# Reading the interface of a minibinder against a cupin domain

The target was a Cupin type-2 domain-containing protein.

Target sequence: MEIFRAGARASAIGPADWFTGRVRVDPLFNPAAPERVQGAHVTFEPGARTAWHTHPLGQTLIVTFGRGRVQREGGPIEEIRPGDVVWIAPDERHWHGASPETGMSHIAIQEPLDGRTVTWLAPVTDAEYGA

Starting binder sequence: SKVYSYAEKVRRMKAALEEYERTLDQRRLVRRMREAQGPGVPGFFRMLEEYAEAGDEEKLLAQINLFFMYEVPSSELRIVLRRIQRKAAERRRR

Folding the sequences together gives this model.
């Protein structure tokens, strides 16, 4: 059993390749083989969001703070709040981020497959974001 | 630009990290990682270049760890990176 204390691991900044707006990524776990599951706590400032993307084995979001937005390709934008769990299917094109008015944070959990964790697509435009 | 297979990216990035252990040359590490990755993430490498120019090893290595979570998930790279971060922490204590 190992305990990873809050703040003991280095924090990273979400690059513009993957995010619009200011996003911080705090790794939680990324174990070595044979384990694959990885997790991070991601914090979005108001208006910040991911690009459109997919995960080969899907993604789970657990909202921890604020108000968020999520949308699958072809679906409506849905509001998400602390305690909500978003289950995103393998290869489902989607994005998520904070609302325009408040920040949002969530735990993200996913698994790589064959050396791929994520496929990043186009940035989410302001029109798509639903300004 | 050249696009390498996952296995080839891992080998090249591991070699770059192992060279960095000997040289502590942040700019060269970033250049070698960019060469191994190819064209796909220019914003990420711009951040690495800024950290290397500033000599900010802690931010550089944290950002590389994020990269290994999402772009090149490999136990080999994580093991080497963890060793490098440990040595960097030891240097800061001196």
């Amino acid at each position: 059993m190992e305990i990873f204390r809050a703040g003991a691991r280095a924090s990273a900044i979400g690059p513009a390749d993957w995010f619009t707006g200011r996003v911080r990524v705090d790794p939680l776990f990324n174990p070595a083989a044979p384990e694959r599951v990885q997790g991070a706590h991601v914090t979005f400032e108001p208006g910040a969001r991911t690009a459109w993307h997919t995960h080969p084995l899907g993604q789970t979001l657990i909202v921890t703070f604020g108000r968020g937005r999520v949308q699958r390709e072809g679906g409506p934008i849905e509001e998400i709040r602390p305690g909500d769990v978003v289950w995103i299917a393998p290869d489902e094109r989607h994005w998520h981020g904070a609302s325009p008015e408040t920040g949002m944070s969530h735990i993200a959990i996913q698994e790589p497959l064959d050396g791929r964790t994520v496929t990043w697509l186009a940035p989410v435009t302001d029109a798509e974001y639903g300004a | 630009s050249k696009v390498y297979s996952y296995a080839e990216k891992v080998r090249r990035m591991k070699a770059a990290l192992e060279e960095y252990e000997r040289t502590l040359d942040q700019r060269r590490l970033v250049r070698r990682m960019r060469e191994a990755q190819g064209p796909g993430v220019p914003g990420f490498f711009r951040m690495l270049e800024e950290y290397a120019e500033a000599g900010d090893e802690e931010k550089l290595l944290a950002q590389i760890n994020l990269f290994f979570m999402y772009e090149v998930p490999s136990s080999e790279l994580r093991i080497v990176l963890r060793r490098i971060q440990r040595k960097a922490a030891e240097r800061r204590r001196r």

All structures and effects on binding here are a prediction model's presumably sensible guesses, and none was measured.

## Trial 1: Y6->A and L66->E

Mutating the starting binder with Y6->A and L66->E was predicted to be strongly deleterious. Y6, in helix 1, had rested against target G115, while L66, in helix 4, had sat among target A12, W18 and V25. The variant could not be placed on the target with confidence. Burying a carboxylate in that nonpolar patch seemed the likelier problem, although the loss of the tyrosine ring may have contributed.

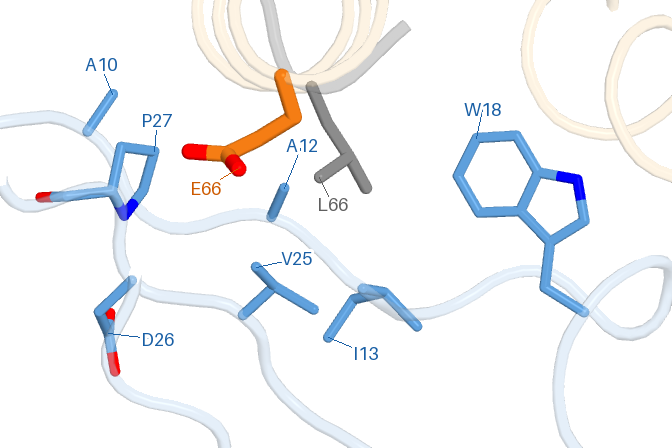
L66->E laid onto the parent's pose, with the old side chain gray, the new one orange and target residues, including A12, W18 and V25, blue. In every panel, a dashed line is a polar contact in that particular model; a bond that most other predictions lack is treated as absent in the text.

## Trial 2: Y70->E and S75->D

With Y70->E and S75->D, computed binding went down sharply. Binder Y70, in helix 4, had leaned on target W18, and S75, in helix 5, had touched target A32 and hydrogen-bonded to the backbone of A33. No reliable complex emerged. Glutamate would be a poor cover for a tryptophan ring, and aspartate normally cannot donate a hydrogen bond as the serine hydroxyl can, so either could have been responsible.

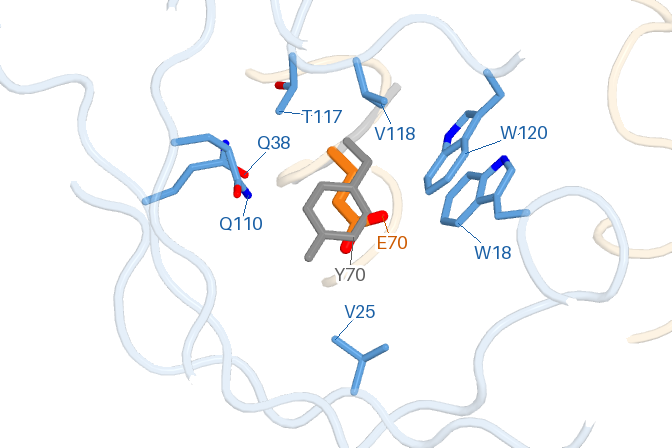
Y70->E laid onto the parent's pose, near target W18, V118 and W120.

## Trial 3: L66->I and F67->I

The helix 4 pair L66->I and F67->I was expected to hurt badly. L66 had met target A12, W18 and V25, whereas F67 had only grazed W18, and the variant had no well-defined binding mode. Both positions stayed hydrophobic, which pointed to shape. Isoleucine branches close to the backbone, so it may have fitted the patch poorly or unsettled the helix.

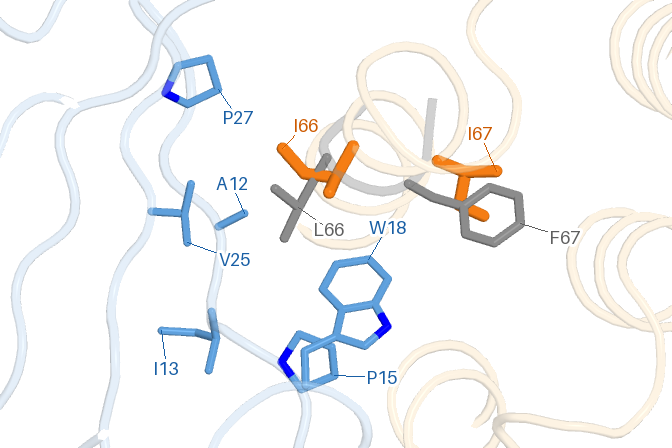
L66->I and F67->I laid onto the parent's pose, beside target A12, W18 and V25.

## Trial 4: M69->T

On its own, M69->T sent computed binding down steeply. This helix 4 methionine had lain against P27 and Q38 on the target's strands, with its backbone hydrogen-bonded to target Q38 and T117. The mutant's placement was too uncertain to read contacts from. A short, branched threonine probably could not reproduce methionine's reach across the strands, and it is also less comfortable in a helix.

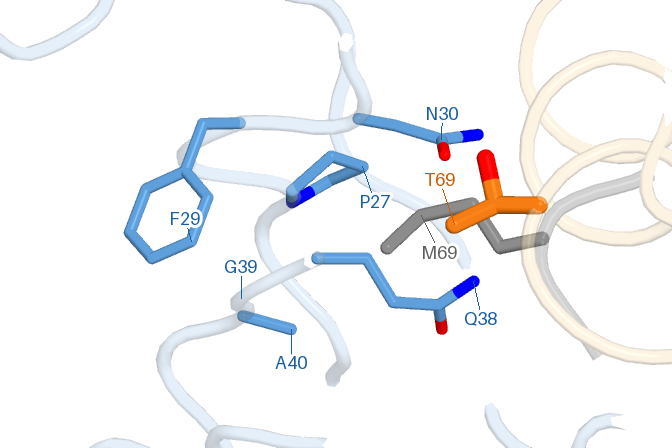
M69->T laid onto the parent's pose, near target P27, F29 and Q38.

## Trial 5: Q63->F and R78->W

Together, Q63->F and R78->W were predicted to be highly deleterious. Q63, in helix 4, had contacted target A12 and I13 and hydrogen-bonded to the I13 backbone. R78, in helix 5, had bonded to the backbone of target N30 and P31. No convincing arrangement of the complex remained. Rigid aromatic rings may have been hard to accommodate against these loops, but the damage could not be assigned to one site.

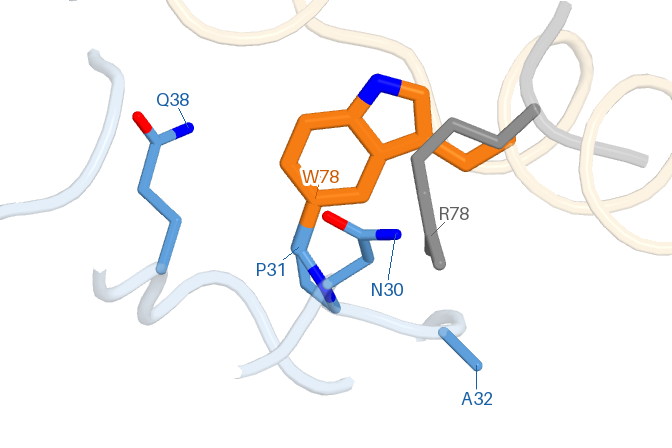
R78->W with target N30, P31, A32 and Q38.

## Trial 6: V41->L and R78->Q

Computed binding went up with V41->L and R78->Q, and this variant replaced the start as the parent sequence. In a binder loop, L41 touched target D17 and W18, as valine had. Q78 gave up arginine's bonds to the backbone of target N30 and P31 for a hydrogen bond to N30, and binder Y70 gained contact with target W120. The longer leucine may have covered W18 better, though this trial alone did not separate the mutations.

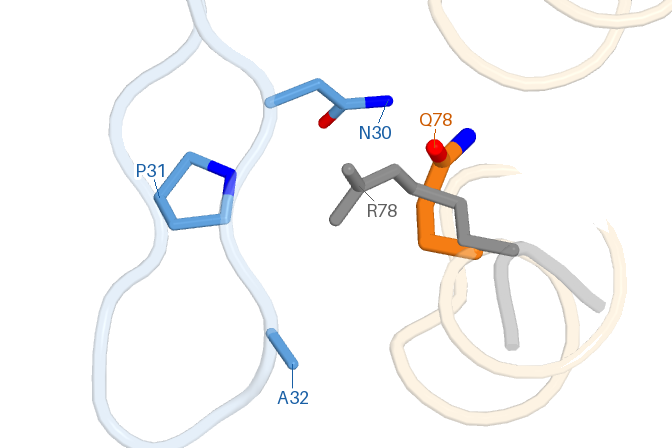
R78->Q beside target N30, P31 and A32.

## Trial 7: E58->F

The single mutation E58->F was expected to hurt severely. E58, in helix 4, had rested on target A10, and with phenylalanine there the binder no longer docked convincingly. An alanine in a loop offers little surface to a large ring, and the glutamate may have been useful as a solvent-facing charge. Still, that modest contact did not explain the size of the drop.

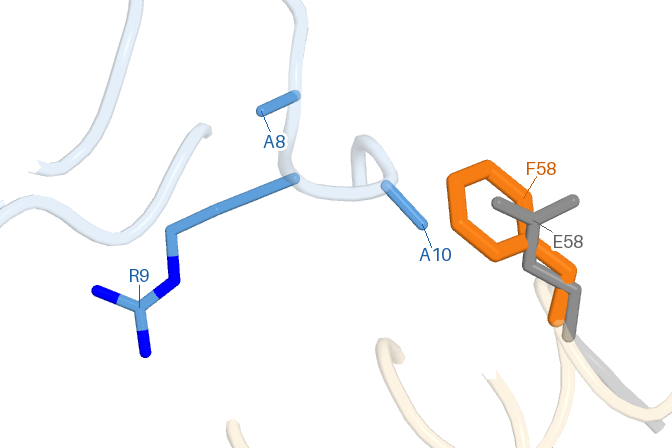
E58->F next to target A8, R9 and A10.

## Trial 8: F44->W

F44->W was predicted to be neutral and was not carried forward. From helix 3, tryptophan made the same contacts as phenylalanine, lying against target P15 and W18 and bonding through its backbone to D17. Elsewhere, binder L41 lost touch with target W18, and binder Y70 with target W120. The site apparently had room for a larger ring but offered no net reward for it.

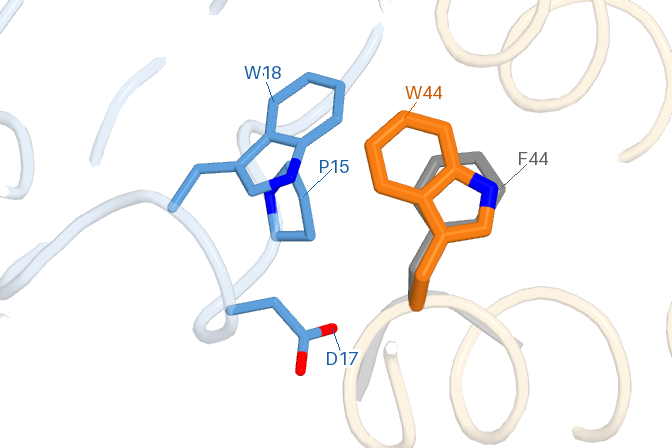
F44->W with target P15, D17 and W18.

## Trial 9: G43->A and Q63->G

Combining G43->A with Q63->G was expected to help, and both entered the parent sequence. In helix 3, A43 kept glycine's backbone hydrogen bond to target D17 and added contact with A16. G63 only brushed target A12, having lost glutamine's contact and hydrogen bond with I13. Alanine's methyl group and preference for helices may have outweighed that loss, or removing the glutamine may have let the surfaces settle together. Either way, the bond to I13 appeared dispensable.

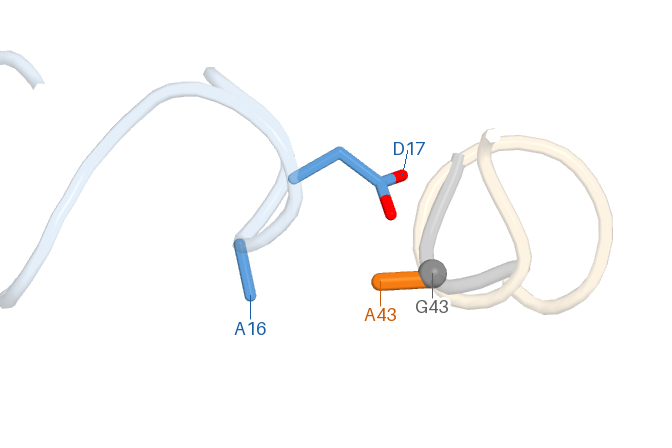
G43->A beside target A16 and D17.

## Trial 10: M47->S and P73->S

Computed binding stayed about level after M47->S and P73->S, so the parent sequence was kept. In helix 3, S47 lost methionine's hold on target I13 and P15. Binder P73, in a loop, had touched target P112, G115 and R116; serine stayed against P112 and G115, hydrogen-bonded to Q38 and made a backbone-to-backbone bond with G115. Meanwhile, binder E71 left target W18, and binder R82 lost its bond to the target N30 backbone. The new polar contacts may have roughly paid for the losses.

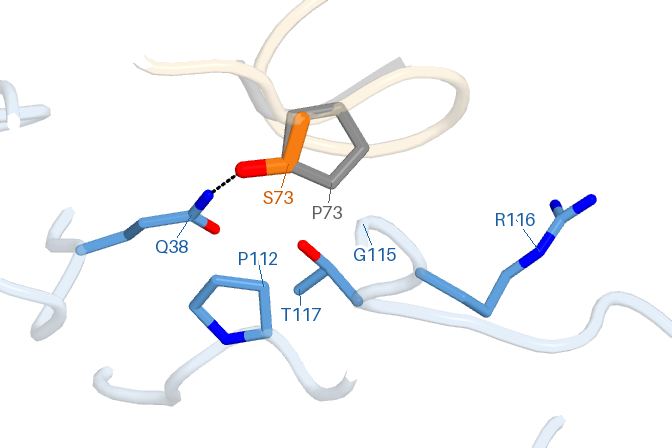
P73->S with target Q38, P112, G115 and R116.

## Trial 11: S75->M

S75->M was predicted to be deleterious. Serine had nestled against target A32 and A33 and hydrogen-bonded to the A33 backbone, whereas methionine lay on P31 and A32 without that bond. Binder Q78 also lost its packing against target N30, and binder R82 exchanged its bond to the N30 backbone for simple contact. This target loop seemed to favor a small polar partner for its backbone over extra hydrophobic surface.

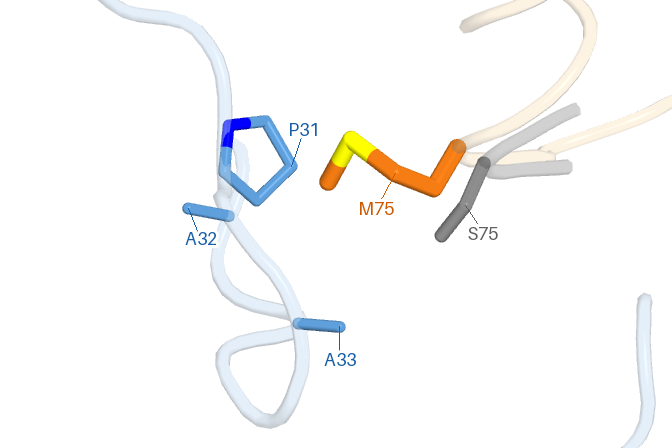
S75->M alongside target P31, A32 and A33.

## Trial 12: L66->Q and Y70->A

Introducing L66->Q and Y70->A drove computed binding far down. In the parent sequence, L66 had covered target A12, W18 and V25, and Y70 had spanned target W18, V118 and W120. The variant gave no trustworthy complex. Making one side chain polar while cutting the other to a methyl group presumably stripped away much of the hydrophobic cover around W18.

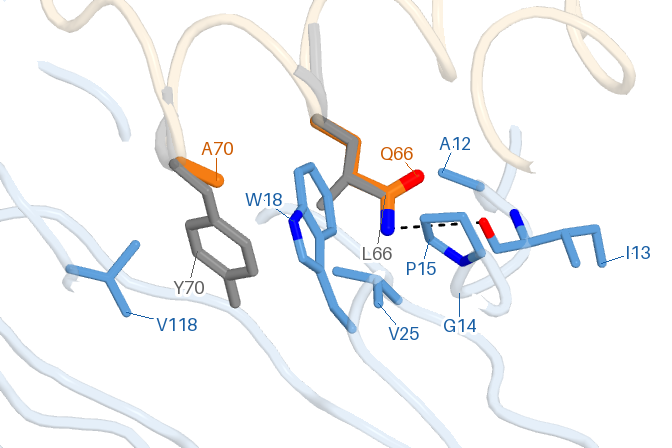
L66->Q and Y70->A with target A12, W18, V25 and V118.

## Trial 13: L66->W

L66->W was expected to hurt greatly. Leucine's contacts with target A12, W18 and V25 gave way to an uncertain placement of the whole binder. Because the mutation came alone, it showed that position 66 was sensitive in its own right. The indole was probably too bulky, and the earlier glutamate, isoleucine and glutamine variants were consistent with a site that selects for size and shape as well as hydrophobicity.

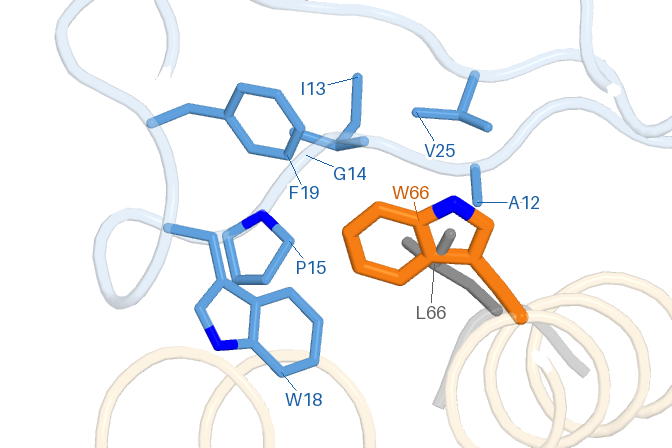
L66->W among target A12, W18, F19 and V25.

## Trial 14: Y70->V

The mutation Y70->V was predicted to be beneficial and joined the parent sequence. Valine touched target W18, V118 and W120, just as tyrosine had, so the contacts alone did not explain the gain. A compact nonpolar group may have fitted between these residues more easily, with no hydroxyl to accommodate. Glutamate and alanine, both tried alongside other mutations, would have offered the patch less hydrophobic surface.

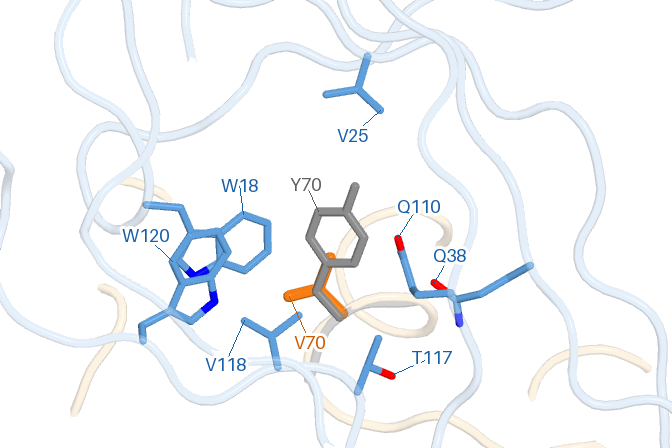
Y70->V near target W18, V118 and W120.

## Trial 15: P42->A and N65->S

With P42->A and N65->S, computed binding went down. P42, in helix 3, had only skimmed target D17, and alanine, which has the amide hydrogen that proline lacks, formed a backbone hydrogen bond to it. In helix 4, N65 had lightly touched target P27 and N30, while serine made no lasting contact. These changes did not readily account for the decline. Proline's rigidity or asparagine's reach may have mattered more than the added bond.

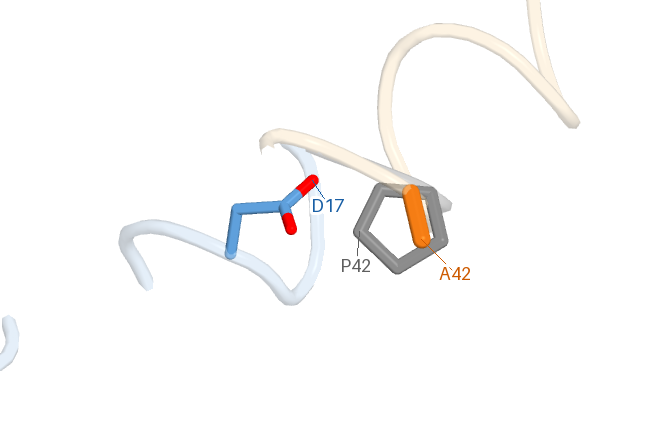
P42->A beside target D17.

## Trial 16: F44->L

F44->L was expected to help, and it was carried into the parent sequence. Leucine preserved both the contact with target P15 and the backbone hydrogen bond to D17. With no new partner to explain the improvement, a better local fit was only an inference. Since tryptophan had been neutral here, the position seemed to accept several hydrophobic shapes without needing an aromatic ring.

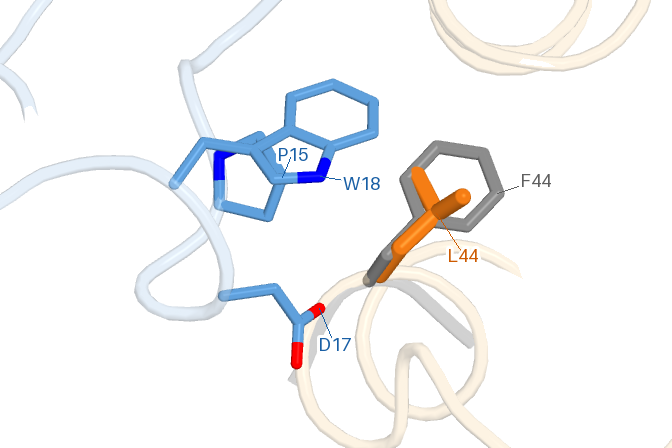
F44->L next to target P15, D17 and W18.

## Trial 17: L41->V

Restoring the starting residue with L41->V was predicted to be deleterious, so leucine stayed. Both side chains reached target D17 and W18, and in the variant binder A62 also picked up target A12. Leucine's extra length probably gave closer packing against the same partners. This trial isolated position 41 and suggested that V41->L had supplied at least part of the gain in trial 6.

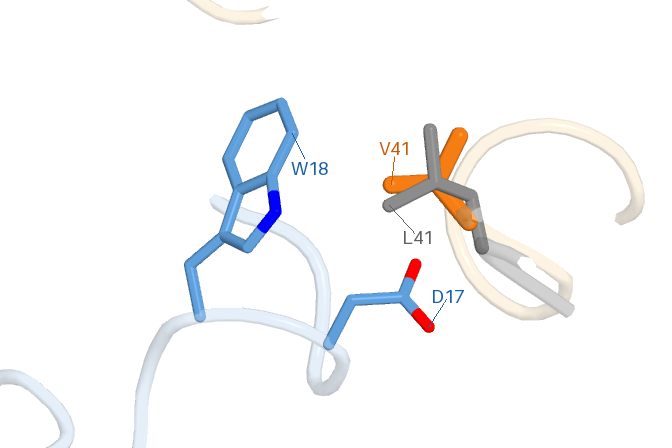
L41->V with target D17 and W18.

## Trial 18: L41->K and M69->S

Computed binding went down a long way with L41->K and M69->S. Lysine still lay against target D17 and W18, but brought a charge to a place where leucine had served well. S69 kept the backbone bonds to target Q38 and T117 and added a hydrogen bond to N30, yet lost methionine's packing on Q38. Binder S75 also lost its bond to the target A33 backbone. Polar groups seemed a poor exchange for nonpolar packing, although each mutation's share was unknown.

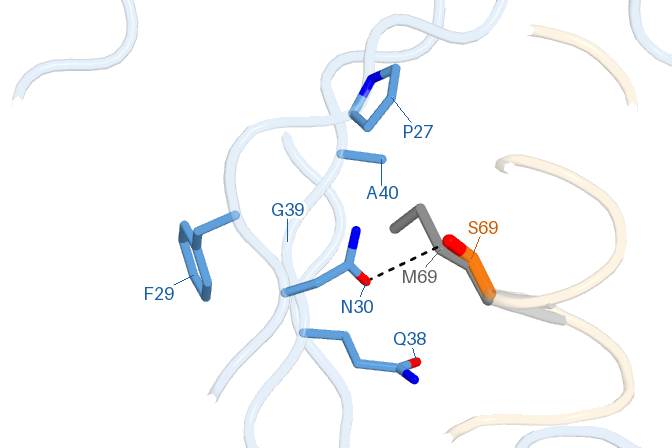
M69->S near target P27, F29, N30 and Q38.

## The best design and what the target favored

The best design was the parent sequence from trial 16, with computed binding far above that of the start. It carried V41->L, G43->A, F44->L, Q63->G, Y70->V and R78->Q.

Final sequence: SKVYSYAEKVRRMKAALEEYERTLDQRRLVRRMREAQGPGLPALFRMLEEYAEAGDEEKLLAGINLFFMVEVPSSELQIVLRRIQRKAAERRRR

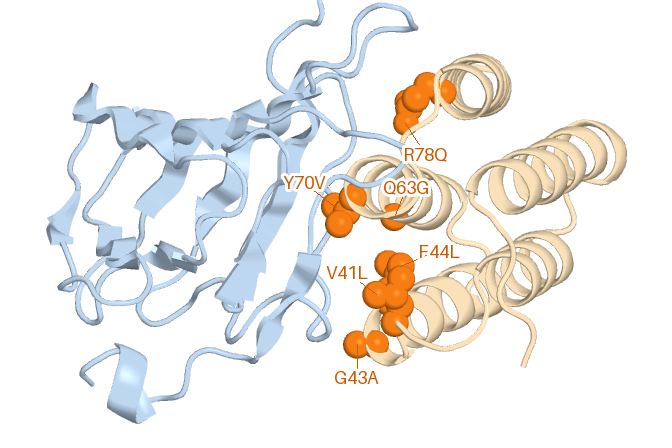
The whole final complex, with the target pale blue, the binder pale orange and side chains that differ from the start as orange spheres.

The predictions favored a binder that surrounded target W18 and its neighbors with moderately sized aliphatic side chains. That meant leucine at binder position 66 against target A12, W18 and V25, valine at 70 against W18, V118 and W120, leucine at 41 against D17 and W18, and leucine at 44 on P15. Methionine was preferred at binder position 69, where it lay on target Q38 while its backbone bonded to Q38 and T117.

Around that core, the favored design relied on hydrogen bonds involving the main chain. The backbones of binder A43 and L44 held target D17, and binder S75 and R82 engaged the target backbone at A33 and N30, respectively. A small polar residue suited position 75. Binder A43, G63 and Q78 also belonged to the favored combination, although none was tested alone.

The predictions disfavored large side chains at binder positions 58 and 75, and tryptophan at 66. They also went against variants with charged or polar replacements in the nonpolar core, a shorter residue at 69, or the joint loss of P42 and N65. Overall, they favored a close nonpolar fit around target W18 over added bulk or extra hydrogen bonds.